The target is a CdiI immunity protein domain-containing protein from Streptomyces.

Target sequence: MLPKTLKNLAGAYFHQDYDLEYETPIEAVNDYKEVNPPDSVNALREAIRSLLDTSTSEQKLAELWLDDGNAYYDPRDDGITMTDWFRTMLNALNH

Starting binder sequence: SREERKEEYARHQKEAYPLLLEVFEKTKNKSKEERIDALLELAGKIPAGYGVYKLFVRELNQQQ

The two are predicted to dock like this:
């Protein structure tokens, strides 16, 4: 089950033309943080933290982000793991 | 080409804006969360909708 805030991030901020709006993937995460209410940002942070804390597999993270979330950014094309990408997003949301 | 993508995206944004504006106006008496959900639902169904959707979310956050 994909948490609502994570689905919204993946779908609305990493849509098929996201690379026309953002120069880097992390810029999209920072935009989510700027645009959305603090409660939504907190919920997203906790959803990501929970997935990392439960040692969710690489394959499951990829399914959540790409298949369930419909994100058009695949971190593995940049040579990083899905776990590292989720950690990168969490770090951005904490600052 | 990237230039062709930018031109098409701009056209789609111009087309999407009035559709999302209609939802924004029709939901003016709903909660912020309900308005965001309605905007998001439409945005996912139309080209460039997600890009325009964010303009309306920013507007909602400015209404205090």
């Amino acid at each position: 089950m994909l948490p609502k805030t994570l689905k919204n991030l993946a779908g609305a901020y990493f849509h098929q033309d996201y690379d026309l709006e953002y120069e880097t993937p992390i810029e999209a995460v920072n935009d989510y943080k700027e645009v959305n209410p603090p409660d939504s940002v907190n919920a997203l942070r906790e959803a990501i933290r929970s997935l990392l804390d439960t040692s969710t597999s690489e394959q499951k993270l990829a399914e959540l982000w790409l298949d369930d979330g419909n994100a058009y950014y695949d971190p593995r094309d940049d040579g990083i793991t899905m776990t590292d990408w989720f950690r990168t997003m969490l770090n951005a949301l904490n600052h | 080409s990237r230039e062709e993508r930018k031109e098409e995206y701009a056209r789609h944004q111009k087309e999407a804006y009035p559709l999302l504006l209609e939802v924004f106006e029709k939901t003016k008496n709903k909660s912020k969360e309900e308005r965001i959900d309605a905007l998001l639902e439409l945005a996912g169904k139309i080209p460039a909708g997600y890009g325009v959707y964010k303009l309306f979310v920013r507007e909602l956050n400015q209404q205090q």

Nothing here is measured in a lab: all structures and outcomes are a model's predictions.

## Step 1: Y50→R

Y50→R, in binder helix 3, ranks worse than the starting design, which remains the baseline. The tyrosine lies against target G11, A12 and H15. Arginine keeps the latter two contacts and hydrogen-bonds to the G11 backbone, while binder L40 leaves target N8 and binder N61 meets target P37. The new bond seems a poor substitute for a flat ring covering small residues.

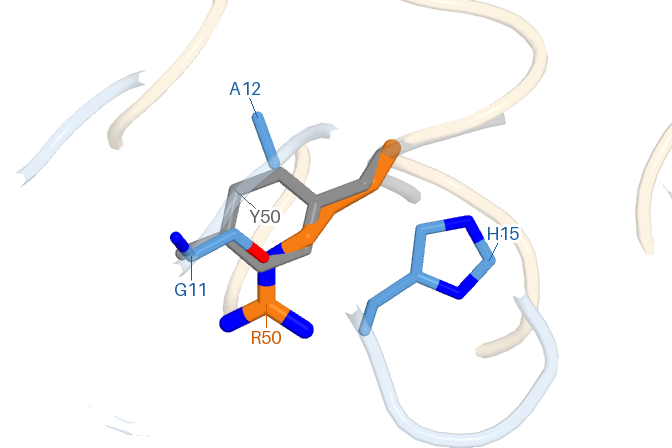
Y50→R beside target G11, A12 and H15, with the old side chain gray, the new one orange and target residues blue. In every panel, a dashed line is a polar contact in that particular model; the text follows the consensus of the predictions, so the two can differ.

## Step 2: Y9→F

Y9→F in helix 1 leaves the ranking about the same and is not kept. Both rings rest on target H15, D17, L20 and E21. Only the hydrogen bond to E21 disappears, suggesting that the hydroxyl adds little.

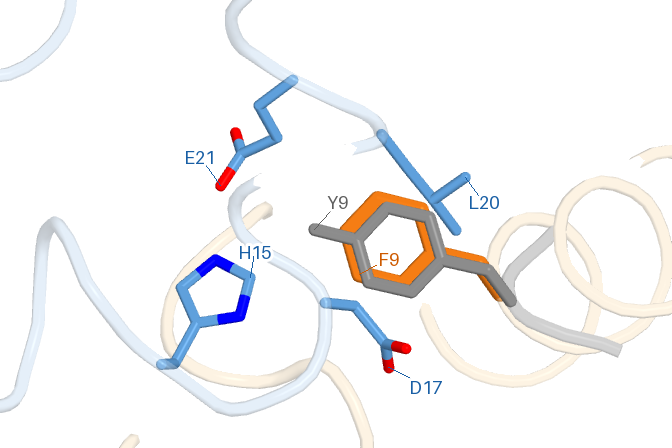
Y9→F with target H15, D17, L20 and E21.

## Step 3: Y50→M

With Y50→M, the design is predicted to bind far worse, and tyrosine stays. Methionine reaches target A12 and H15 but not G11. Binder E33 also loses its salt bridge to target K4, and binder K54 its hydrogen bond to the target A12 backbone. Hydrophobic character alone appears insufficient here.

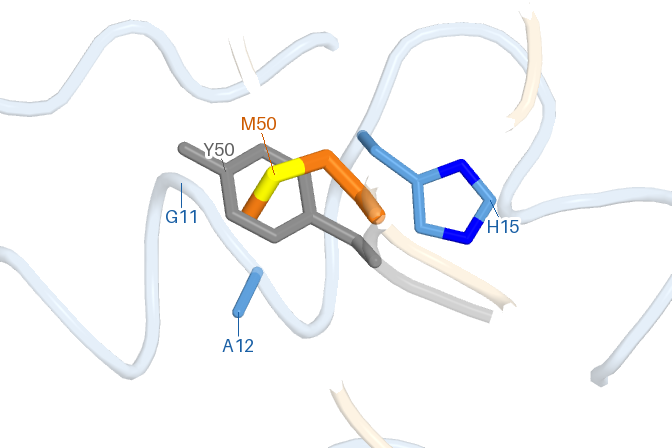
Y50→M beside target G11, A12 and H15.

## Step 4: K6→A

The helix 1 replacement K6→A is computed to be neutral, so the baseline stands. Lysine and alanine each only graze target L20, which fits a peripheral position where a long, charged side chain contributes little.

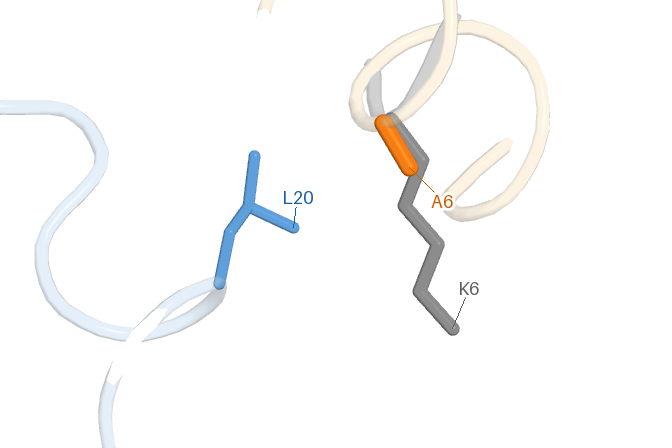
K6→A near target L20.

## Step 5: R58→Y

R58→Y in helix 3 ranks about level with the baseline and is not adopted. Arginine forms a salt bridge with target D31 and leans on V35, whereas tyrosine merely brushes target E34 and V35. Binder N61 gains contact with target P37, and binder L40 loses target N8. The D31 salt bridge appears dispensable.

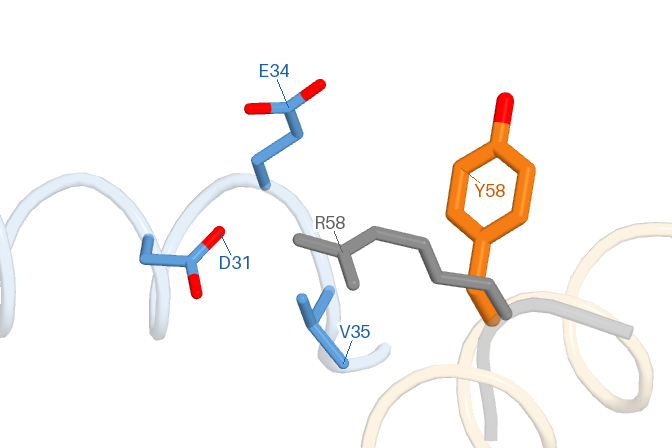
R58→Y with target D31, E34 and V35.

## Step 6: D37→E

Predicted binding is essentially unchanged by D37→E in helix 2, which is set aside. Either acid pairs with target K4, so the extra methylene preserves both the charge and its partner.

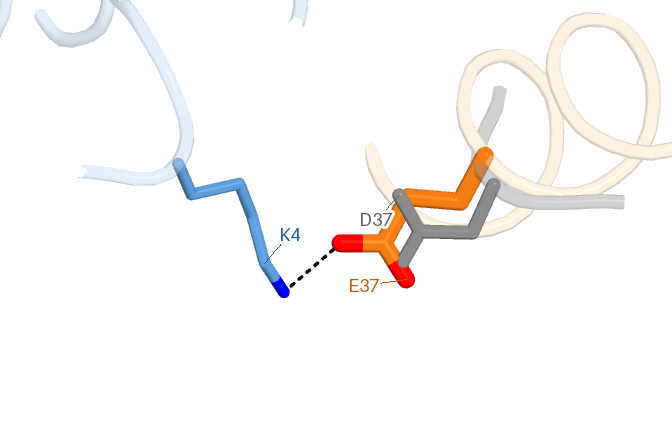
D37→E beside target K4.

## Step 7: N29→G

N29→G makes no clear difference to the ranking, and the baseline holds. Neither residue maintains contact with the target from this binder loop, and glycine's extra backbone freedom brings no evident benefit.

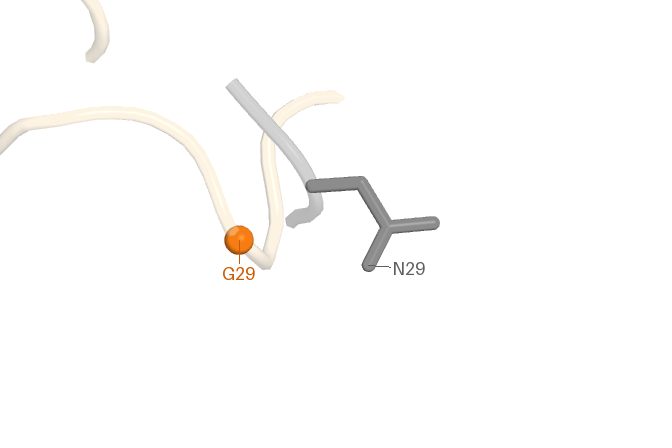
N29→G, with no target residue near enough to draw.

## Step 8: R5→H

By the model, R5→H in helix 1 makes the design less likely to bind, and it is dropped. Arginine forms salt bridges with target D17 and D19. Histidine still touches target L20 but offers only a hydrogen bond to D17, and binder R2 loses its hold on L20. A shorter, mostly neutral side chain probably suits this acidic patch less well.

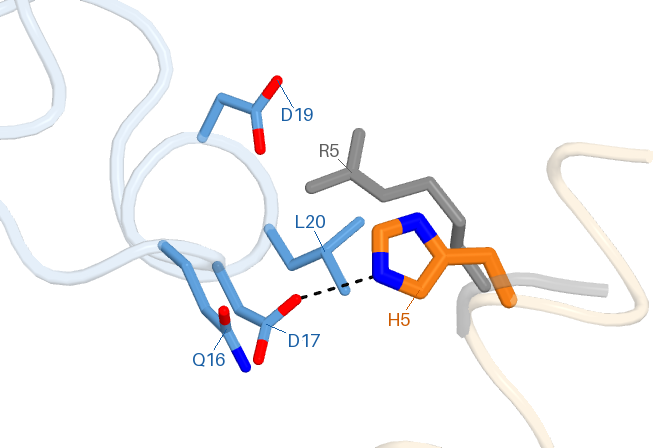
R5→H among target Q16, D17, D19 and L20.

## Step 9: D37→S

D37→S ranks better and enters the baseline. Serine gives up the salt bridge to target K4 and makes no lasting target contact. Binder E33, L40 and R58 also lose contacts with target K4, N8 and V35, respectively. These losses do not explain the gain, though they suggest that pairing with K4 is unnecessary.

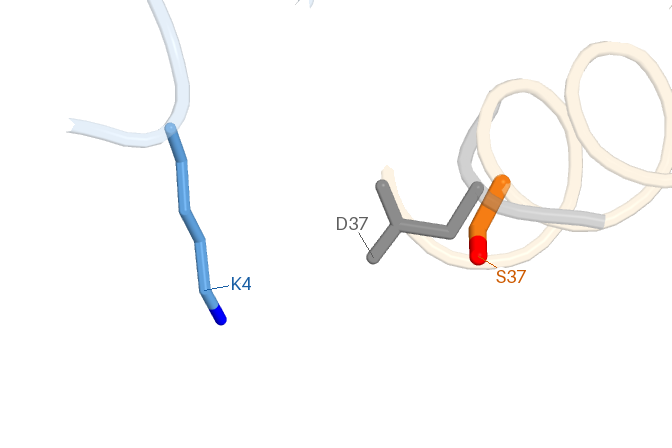
D37→S near target K4.

## Step 10: K54→R

K54→R in helix 3 is computed to be strongly unfavorable, so lysine is retained. Lysine hydrogen-bonds to target Y22 and the A12 backbone, lies against Y13 and forms a salt bridge with E21. Arginine keeps E21 and Y22 and adds a bridge to target D31, but loses A12 and Y13. Binder R58 also loses a bridge to target E34. Since the charge is unchanged, the bulkier guanidinium group may simply fit poorly.

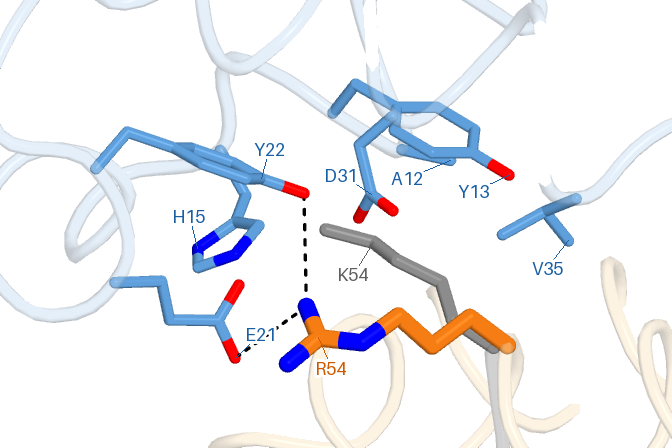
K54→R among target A12, Y13, E21, Y22 and D31.

## Step 11: Y53→L

The design carrying Y53→L in helix 3 ranks far worse and is discarded. Tyrosine sits against target A12, which leucine scarcely reaches. Binder R58 trades its bridge to target E34 for contact with V35, and binder N61 meets target N36. Covering the small alanine probably takes the reach and breadth of a ring.

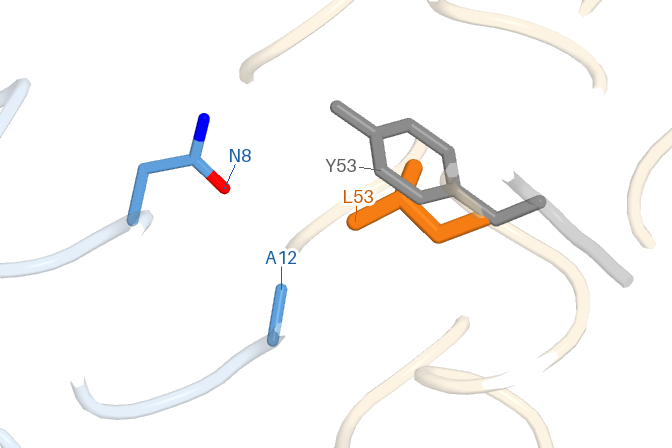
Y53→L with target N8 and A12.

## Step 12: Y50→A

Predicted binding is much worse with Y50→A, leaving the baseline as it is. Alanine touches target A12 and H15 but, like methionine, misses G11. Binder R58 again exchanges target E34 for V35. A methyl group presumably leaves bare much of the surface that tyrosine covers.

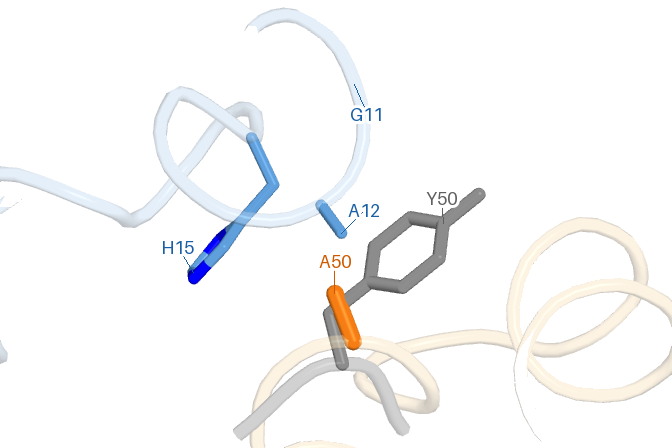
Y50→A beside target G11, A12 and H15.

## Step 13: K32→I

K32→I in helix 2 is computed to be favorable and joins D37→S in the baseline. Lysine has no stable target contact, and isoleucine only skims target P37. However, binder I36 now settles against P37, and binder L40 regains target N8. The benefit may be indirect, with a nonpolar residue helping this helix sit against the target.

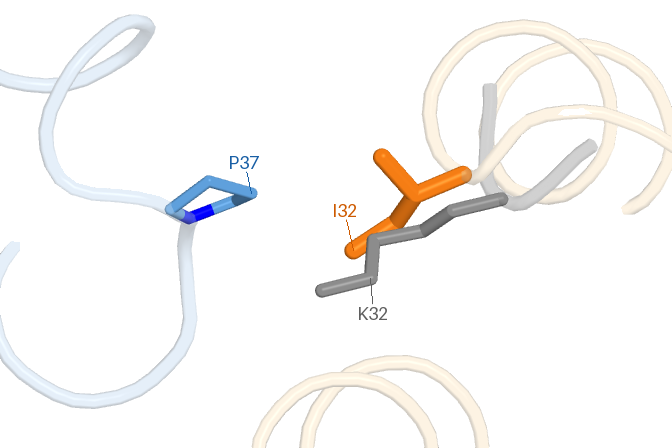
K32→I near target P37.

## Step 14: Y50→R

On the updated baseline, Y50→R again ranks worse and is not kept. As before, arginine contacts target A12 and H15 and hydrogen-bonds to the G11 backbone. Keeping a link to G11 may be why it costs less than methionine or alanine.

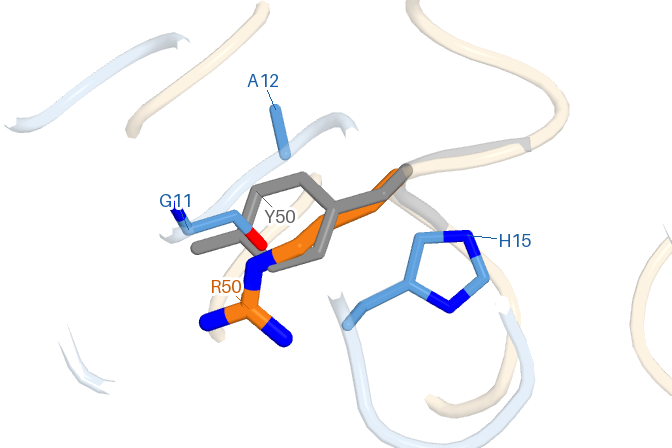
Y50→R with target G11, A12 and H15.

## Step 15: Y9→F

Repeating Y9→F leaves the design about as likely to bind, by the model, and tyrosine remains. Phenylalanine preserves the packing against target H15, D17, L20 and E21 without the E21 hydrogen bond, again implying that the hydroxyl is optional.

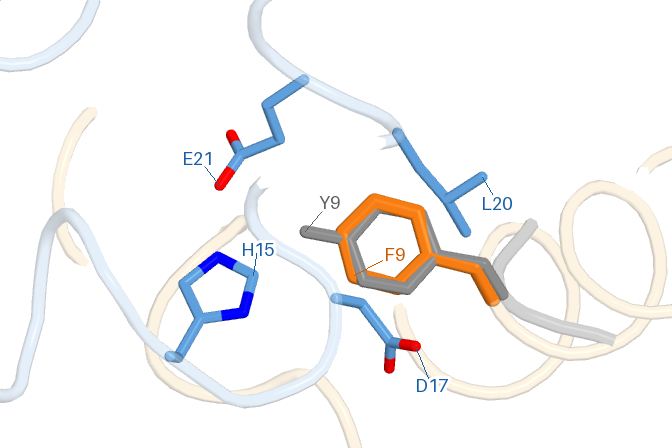
Y9→F among target H15, D17, L20 and E21.

## Step 16: K54→P

The K54→P design is predicted to bind worse and is dropped. Proline touches target V35 but forfeits lysine's contacts with A12, Y13, E21 and Y22. Binder Y53 picks up target Y13, while binder R58 loses its bridge to target E34. Lost polar contacts and helix strain are plausible causes, though the contacts do not explain why arginine's penalty, on an earlier baseline, is larger.

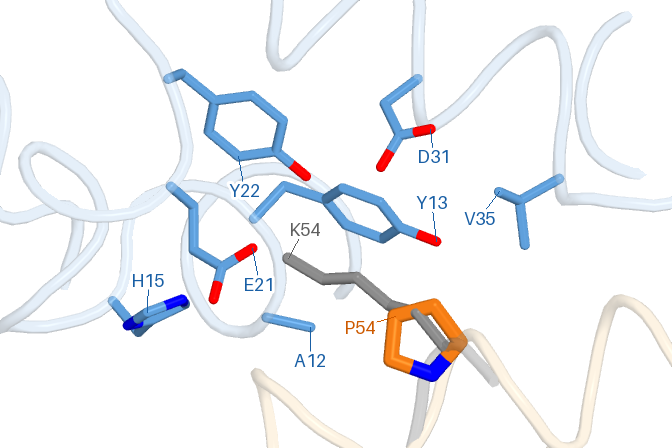
K54→P among target A12, Y13, E21, Y22 and V35.

## Step 17: Y50→P

Y50→P is computed to be highly unfavorable and is not adopted. Proline retains target A12 and H15 but loses G11, as do the other most damaging replacements at this position. Its constrained backbone may also disturb helix 3.

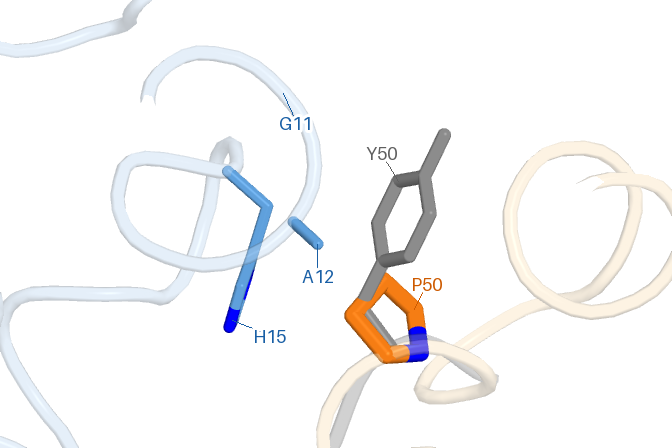
Y50→P beside target G11, A12 and H15.

## The final design and what the predictions favor

The best design carries D37→S + K32→I. It ranks better than the start, and its interface is predicted with confidence.

Final binder sequence: SREERKEEYARHQKEAYPLLLEVFEKTKNKSIEERISALLELAGKIPAGYGVYKLFVRELNQQQ

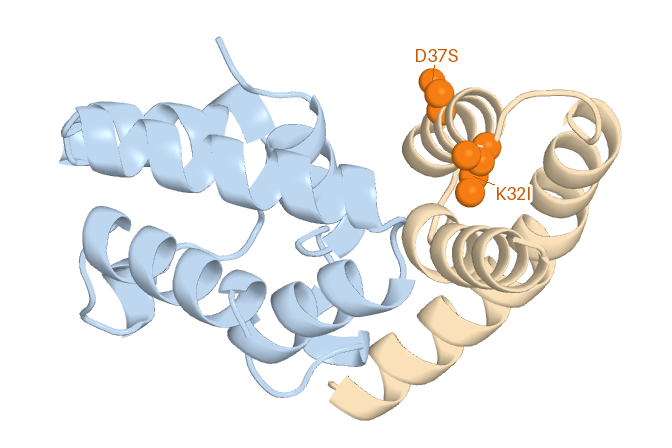
The final complex, with the target pale blue, the binder pale orange and the side chains from D37→S + K32→I as orange spheres.

The predictions favor a binder anchored by helix 3, with aromatic Y50 over target G11, A12 and H15, and Y53 against target A12. At binder position 54 they favor lysine, which engages target A12, Y13, E21 and Y22 together. In helix 1, arginine at position 5 suits target D17 and D19, and either tyrosine or phenylalanine serves at position 9. Binder R2, V57 and N61 also contact the target but are untested, while positions 6, 29 and 58 tolerate the replacements tried.

In helix 2, the model prefers neutral serine to an acid at position 37, and isoleucine to lysine at position 32, near target P37. It disfavors removing the aromatic rings at binder positions 50 and 53, exchanging binder R5 for histidine, and replacing binder K54 with proline or even the like-charged arginine.